Side-chain changes in a minibinder designed against a bacterial lysozyme

The target was lysozyme from a Gammaproteobacteria bacterium.

Target sequence: MNTDTFNEMTQEIKADEGVINEVYLDHLGLPTVGIGHLIREDDPENGLAVGTKIDSERVHELFEADLYTCVAETKLLYPQFEELPAEAQKILCNMMFNMGRPRLSRFHKMKKAVDSSDWTEAANQMLDSKWAKQVPNRANRLIERMKNIQT

Starting binder sequence: MTLWERYQALSEEQRVELIRKVAEIFDYDIDDPDDSDGLNPDDPDDVEDFLENFEFYFKRYPKIFERYIR

Structure prediction before any mutation:
Amino acid sequence: MNTDTFNEMTQEIKADEGVINEVYLDHLGLPTVGIGHLIREDDPENGLAVGTKIDSERVHELFEADLYTCVAETKLLYPQFEELPAEAQKILCNMMFNMGRPRLSRFHKMKKAVDSSDWTEAANQMLDSKWAKQVPNRANRLIERMKNIQT
Amino acid sequence: MTLWERYQALSEEQRVELIRKVAEIFDYDIDDPDDSDGLNPDDPDDVEDFLENFEFYFKRYPKIFERYIR
Repeated sequence: MNTDTFNEMTQEIKADEGVINEVYLDHLGLPTVGIGHLIREDDPENGLAVGTKIDSERVHELFEADLYTCVAETKLLYPQFEELPAEAQKILCNMMFNMGRPRLSRFHKMKKAVDSSDWTEAANQMLDSKWAKQVPNRANRLIERMKNIQT
Repeated sequence: MTLWERYQALSEEQRVELIRKVAEIFDYDIDDPDDSDGLNPDDPDDVEDFLENFEFYFKRYPKIFERYIR
């Protein structure tokens, strides 16, 4: 993933996730901070009370680290990642960041479509999901972009 | 004993229960297992797919397995 594509992905994910400069609970009740960062046992933030303020520089550090992890996990599912169109790279990483590797790994028909450069079918398989129902505005935007990939 | 060996030592019923609980935690579609992010813990093919991600679940959320695989 070249630098320009990475920077575009970064801004898109940041806009989609939002920024909360304090400890909060996610939709599953798990302690979270910043831009969707699930607090791990080895994080210095572990054990902080909900509402504890975290400085914005730390939030940026966590987000940047999570972005690198997101790209790495996407490459595990899509070994040809570096050869994919920049649009596909950004869409797959956005989905990876949003749902995580376990849920995204279940998109077998989408992966088969991406491997075959069948962007219309990939978009159809993105739509056929619990994910698309949970975040319809985000999903529909990414689905339209996937459909419109020019190869 | 590895986590894989400990998983294999579980009964069939215990494996299904573990997989179902992991699927709830990771917000899979258990209600419609046929859509793209669906998972059916009673389907051997879906169990095989779950096992392909076994190390990921373990690395990201090791405490889940500590509660189930002692």

All structures and effects on binding were computed, not measured, and may be mistaken.

1. The first variant carried D37E. In a binder loop, D37 formed a salt bridge with target R103, lay against F107, S129 and K130, and hydrogen-bonded to the backbone of K130 and W131. Predicted binding was weaker than for the starting design. Glutamate kept all these interactions, although binder D35 lost contact with target S129. The extra methylene may have strained a loop that fitted the shorter acid.

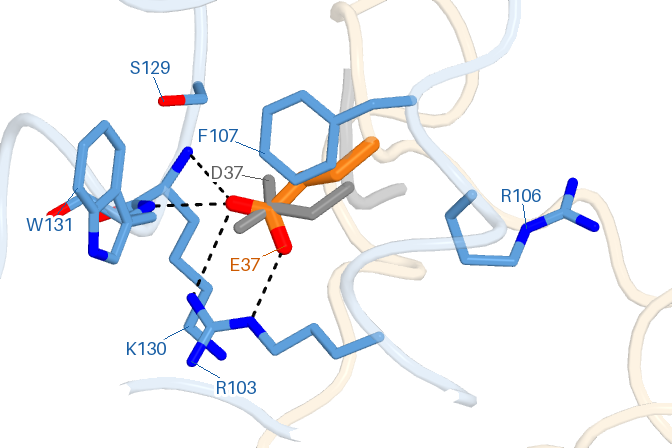
D37E beside target R103, F107, K130 and W131, with the old side chain gray, the new one orange and target residues blue. These views use one predicted model apiece and draw its polar contacts as dashes; the description keeps to bonds found in a majority of the models.

2. D29Q replaced a loop aspartate that rested against target K130 with a neutral amide. The variant was predicted to bind worse. Glutamine still touched K130, so the cost may have come from removing a negative charge near that lysine.

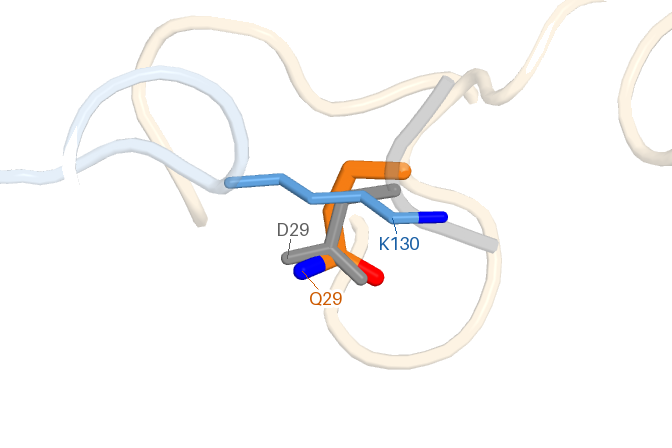
D29Q and target K130.

3. D27T altered a loop residue that made a salt bridge with target K130, a hydrogen bond to Q134 and, through its backbone, another to R103. The result was a predicted loss. Threonine kept the backbone bond and added a side-chain bond to R103, which apparently did not make up for losing K130 and Q134.

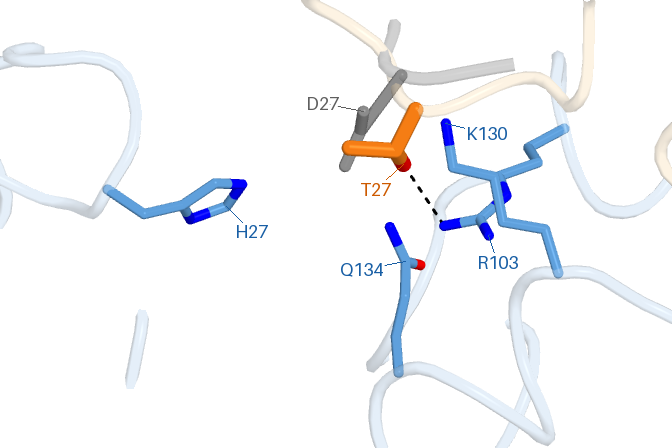
D27T with target H27, R103, K130 and Q134.

4. D27K reversed the charge of the same aspartate, the partner of target K130 and Q134. Predicted binding was reduced. Lysine lay against target H27 and R103 and retained the backbone bond, but engaged neither K130 nor Q134. Both replacements thus suggested that a short acid suited this basic neighborhood.

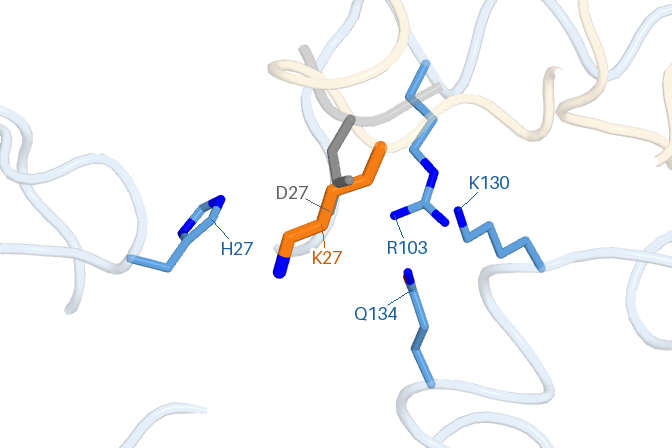
D27K with target H27, R103, K130 and Q134.

5. Y28E put an acid in place of a loop tyrosine that contacted target P102, R103 and R106. The tyrosine also hydrogen-bonded to the P102 backbone, while its own backbone bonded to K130. The mutation was predicted to diminish binding greatly. Glutamate touched only R103, and binder D27 lost its backbone bond to that arginine. Despite the surrounding positive charge, this position probably needed a nonpolar surface.

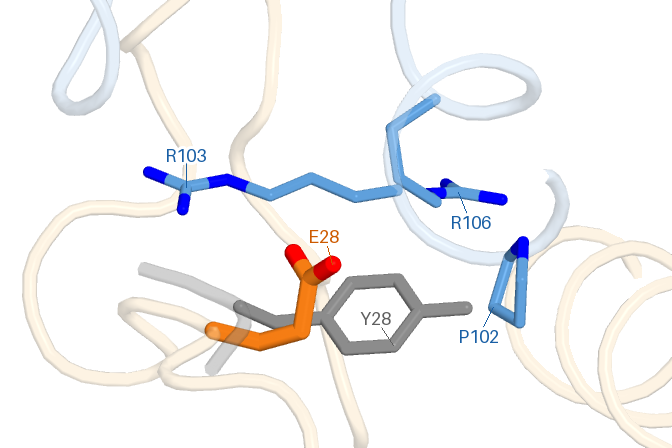
Y28E among target P102, R103 and R106.

6. D49E lengthened an acid in the binder's third helix that formed a salt bridge with target R106. The variant was predicted to bind better and became the best design so far, so E49 was carried forward. Glutamate preserved the bridge, settled against R106 and gained a hydrogen bond to target H108. Its longer reach probably allowed it to serve both partners from the helix.

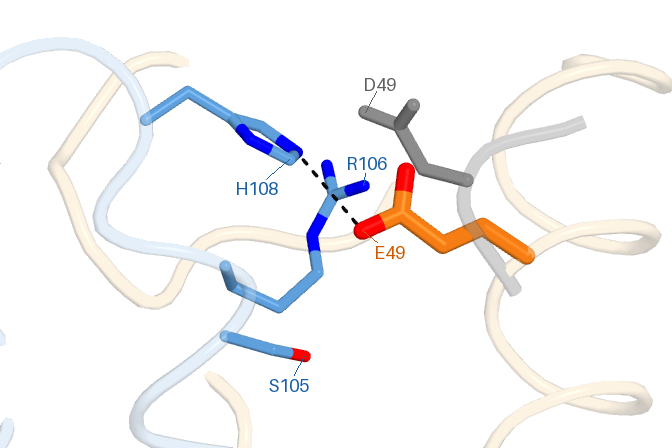
D49E near target S105, R106 and H108.

7. F54L, made on the E49 design, changed a third-helix residue with no consistent target contact. Predicted binding was much weaker. Leucine only grazed target P102, and although contacts appeared elsewhere, binder D27 lost its interactions with target R103 and its salt bridge with K130. The phenylalanine may have supported the fold that positioned the binding loop.

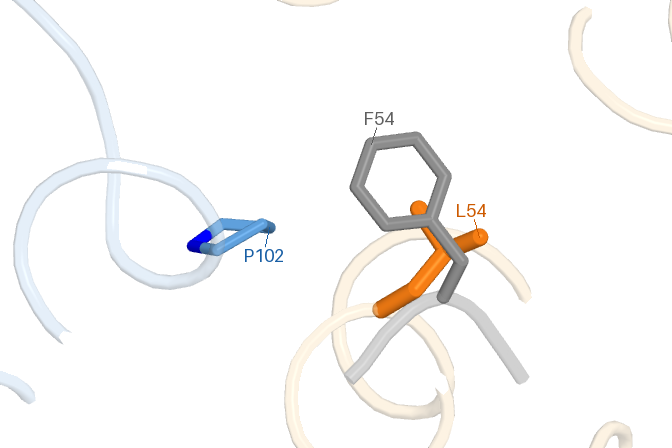
F54L and target P102.

8. R60Y replaced a loop arginine that, in the best design so far, lay against target R40 and brought two positive charges together. The mutation was predicted to diminish binding. Tyrosine stayed against R40 and formed a backbone-to-backbone hydrogen bond with target E41. With a repulsion removed and a bond added, the contacts did not explain the loss.

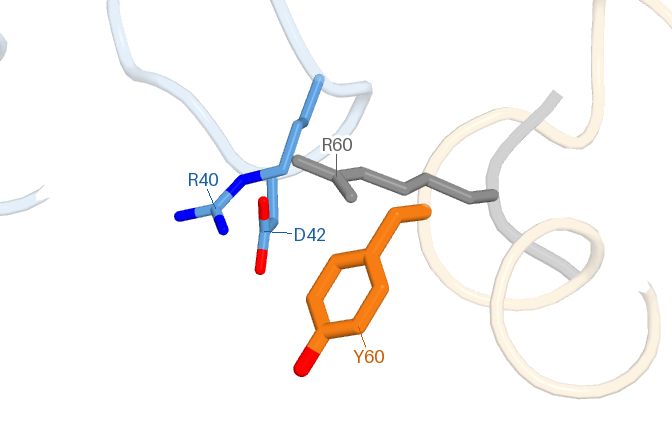
R60Y beside target R40 and D42.

9. L39M exchanged a loop leucine at the fringe of target R106 for a more flexible nonpolar residue. The variant was predicted to bind worse. Methionine made equally little contact, and the other changes were gains, including a salt bridge between binder D27 and target R103. The interface offered no clear cause.

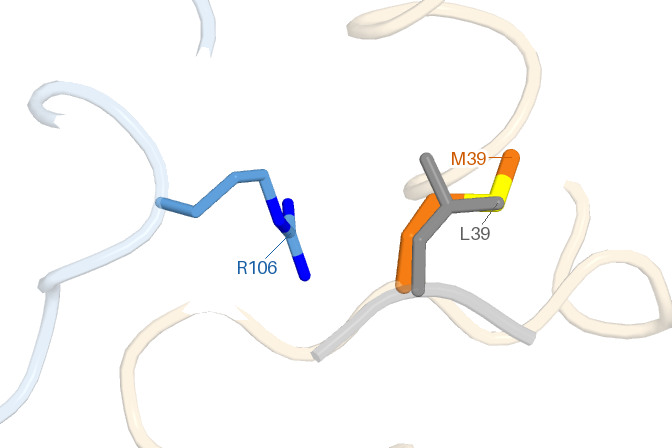
L39M and target R106.

10. D29W placed a bulky indole where aspartate had touched target K130. A large predicted loss followed. The binder could no longer be placed reliably on the target, so no new contacts could be assigned. Added bulk may have compounded the loss of charge already seen with glutamine.

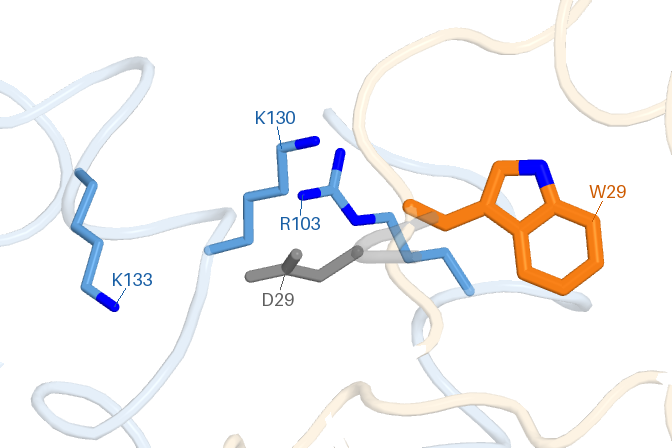
D29W with target R103, K130 and K133.

11. D29Y substituted a smaller, hydroxyl-bearing aromatic for the same aspartate beside target K130. Predicted binding was greatly reduced, and the modelled arrangement was again uncertain. All three replacements removed the charge and the two rings cost most, suggesting a preference for a small acid.

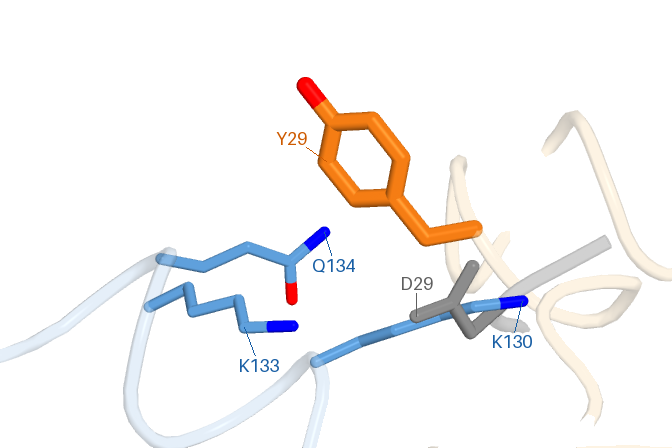
D29Y with target K130, K133 and Q134.

12. D37W replaced the aspartate that paired with target R103 and bonded to the backbone of K130 and W131. The variant was predicted to bind far worse, and no dependable binding geometry emerged. Tryptophan could not supply the carboxylate's interactions and was probably too large for a site where even glutamate was disfavored.

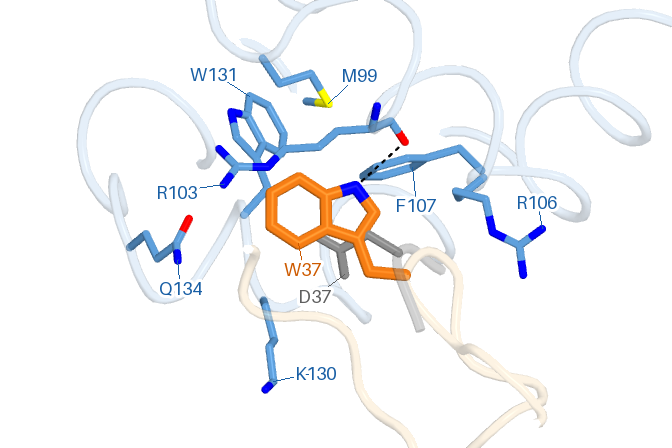
D37W amid target M99, R103, F107, K130 and W131.

13. I64M changed a residue in the binder's fourth helix that had no persistent target contact at this stage. Predicted binding was much weaker. Methionine reached target L30 and L38, while binder D27, elsewhere in the interface, lost a hydrogen bond to target H27. The new contacts may have come at the price of a shifted pose or poorer packing within the binder.

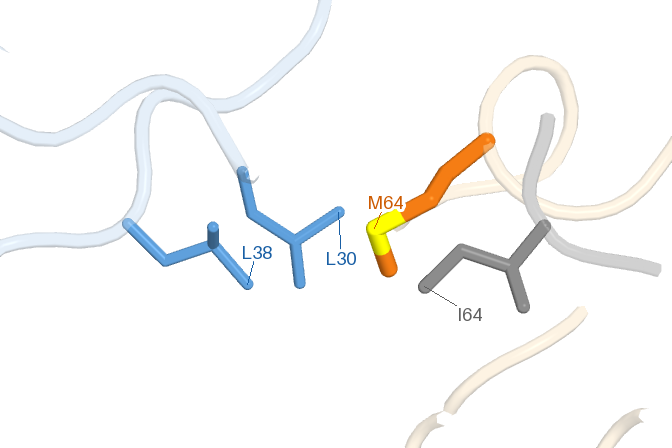
I64M near target L30 and L38, with the old binder superimposed on the new pose.

14. R60G removed the side chain that lay against the like-charged target R40. This brought a predicted loss. Glycine only brushed target R40 and E41, and contacts around binder D27 rearranged. Greater loop flexibility could have contributed, but since tyrosine also fared worse, the advantage of arginine remained unclear.

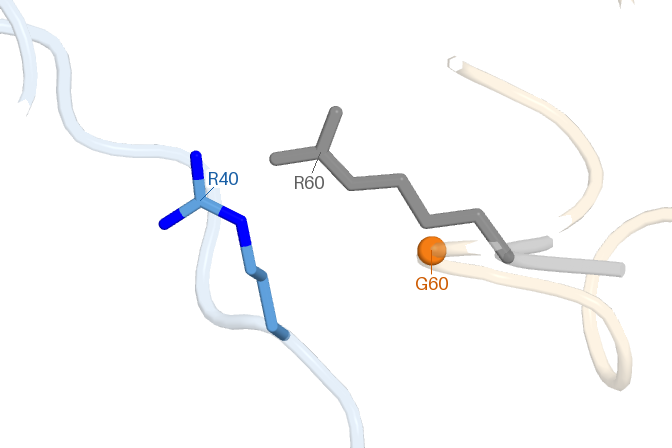
R60G and target R40.

15. D35V replaced a loop aspartate that touched target D128 and S129, close to the negative charge of D128. Predicted binding was essentially unchanged, and D35 was retained. Valine touched the same two residues, while binder S36 lost a hydrogen bond to target Q125. That loss may have offset any relief from repulsion.

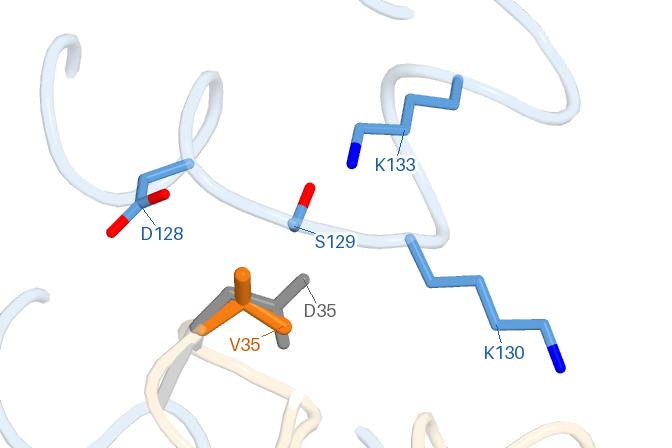
D35V with target D128, S129, K130 and K133.

16. Y28V put a small branched side chain in place of the tyrosine that lay against target P102, R103 and R106 and bonded through its backbone to K130. The mutation was predicted to boost binding, and V28 joined E49 in the best design so far. Valine kept contact with R103 and R106, while binder F26 and F50 now met target P102 and binder F56 met target R101. A compact nonpolar residue may have let these rings approach, outweighing contacts lost at binder D27 and D35.

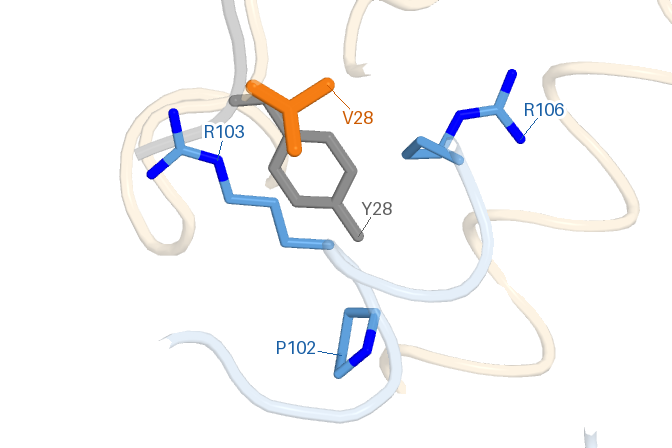
Y28V among target P102, R103 and R106.

17. Y61R, made on the V28/E49 design, replaced a loop tyrosine that rested on target L38, I39 and R40 and hydrogen-bonded to the L38 backbone. Predicted binding was reduced. Arginine retained only the packing against L38, and binder I64 lost its contact with that residue. The ring probably covered this patch better, without adding positive charge near target R40.

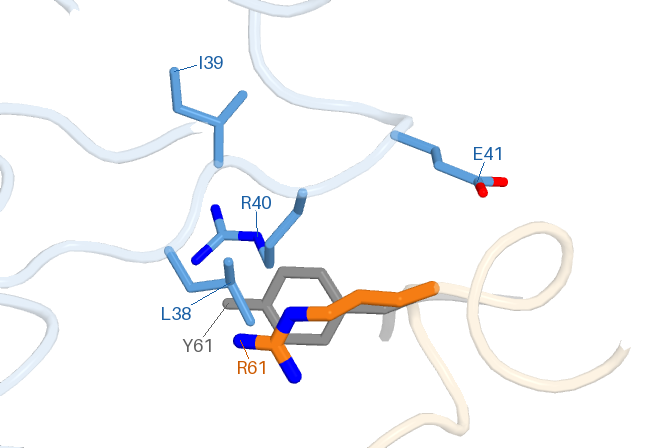
Y61R beside target L38, I39, R40 and E41.

18. K63S shortened a fourth-helix lysine that touched target E41 and hydrogen-bonded to it through the binder backbone. The variant was predicted to bind worse. Serine bonded to E41 through its side chain instead, but binder P62 lost contact with E41, and binder N53 lost its contact with target P102 and its hydrogen bond to S105. These shifts, or the removal of positive charge near E41, may have been responsible.

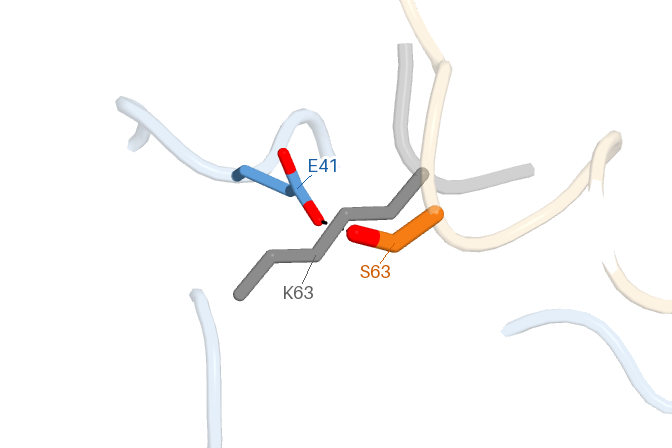
K63S and target E41.

19. V28D introduced an acid of similar size where valine lay against target R103 and R106. The predicted loss was large, and the complex could not be modelled with confidence. As with glutamate, a carboxylate seemed a poor substitute for nonpolar contact here, even beside two arginines.

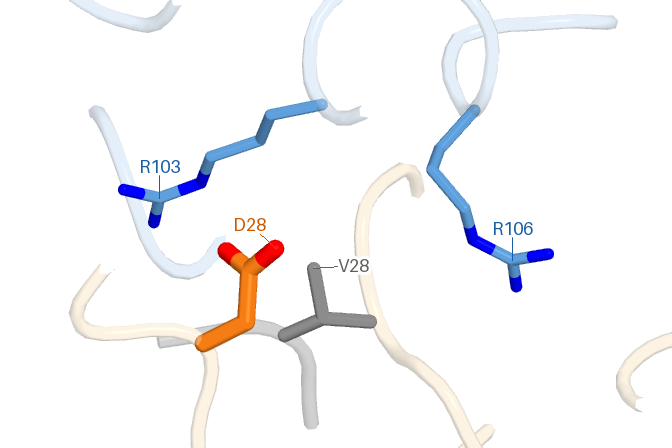
V28D with target R103 and R106.

The best design overall was Y28V/D49E. It was predicted to bind far better than the starting design, and its interface was modelled with confidence.

Final binder sequence: MTLWERYQALSEEQRVELIRKVAEIFDVDIDDPDDSDGLNPDDPDDVEEFLENFEFYFKRYPKIFERYIR

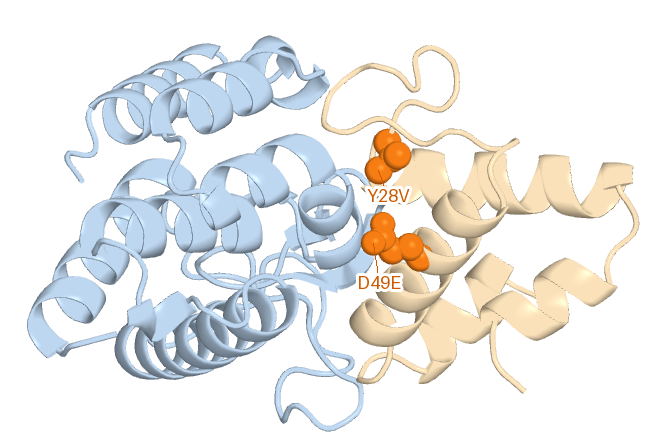
The final complex, with the target pale blue, the binder pale orange and the side chains changed by Y28V/D49E as orange spheres.

The predictions favored a binder that met the target's basic R103, R106 and K130 with acids of the appropriate length. Aspartate was preferred at binder position 37, where it paired with target R103 and bonded to the K130 and W131 backbone, and it outperformed every replacement tried at positions 27 and 29. At binder position 49, the longer glutamate was favored and reached both target R106 and H108. Binder S36, G38, D46 and N53 supplied further polar contacts, although none was tested by mutation.

The predictions also favored nonpolar contact within this charged surface. Binder position 28 did best with a compact valine, accompanied by binder F26, F50 and Y57 around target P102. At the target's L38 to E41 loop, tyrosine was preferred at binder position 61, along with the original R60 and K63. Binder position 35 tolerated valine without benefit.

The changes to avoid, according to the predictions, were acids at binder position 28, large aromatics at 29 and 37, and the seemingly conservative F54L, I64M and L39M, which altered residues that then had little direct contact with the target. Neither adding a contact nor removing a like-charge pair was enough in itself to ensure stronger predicted binding.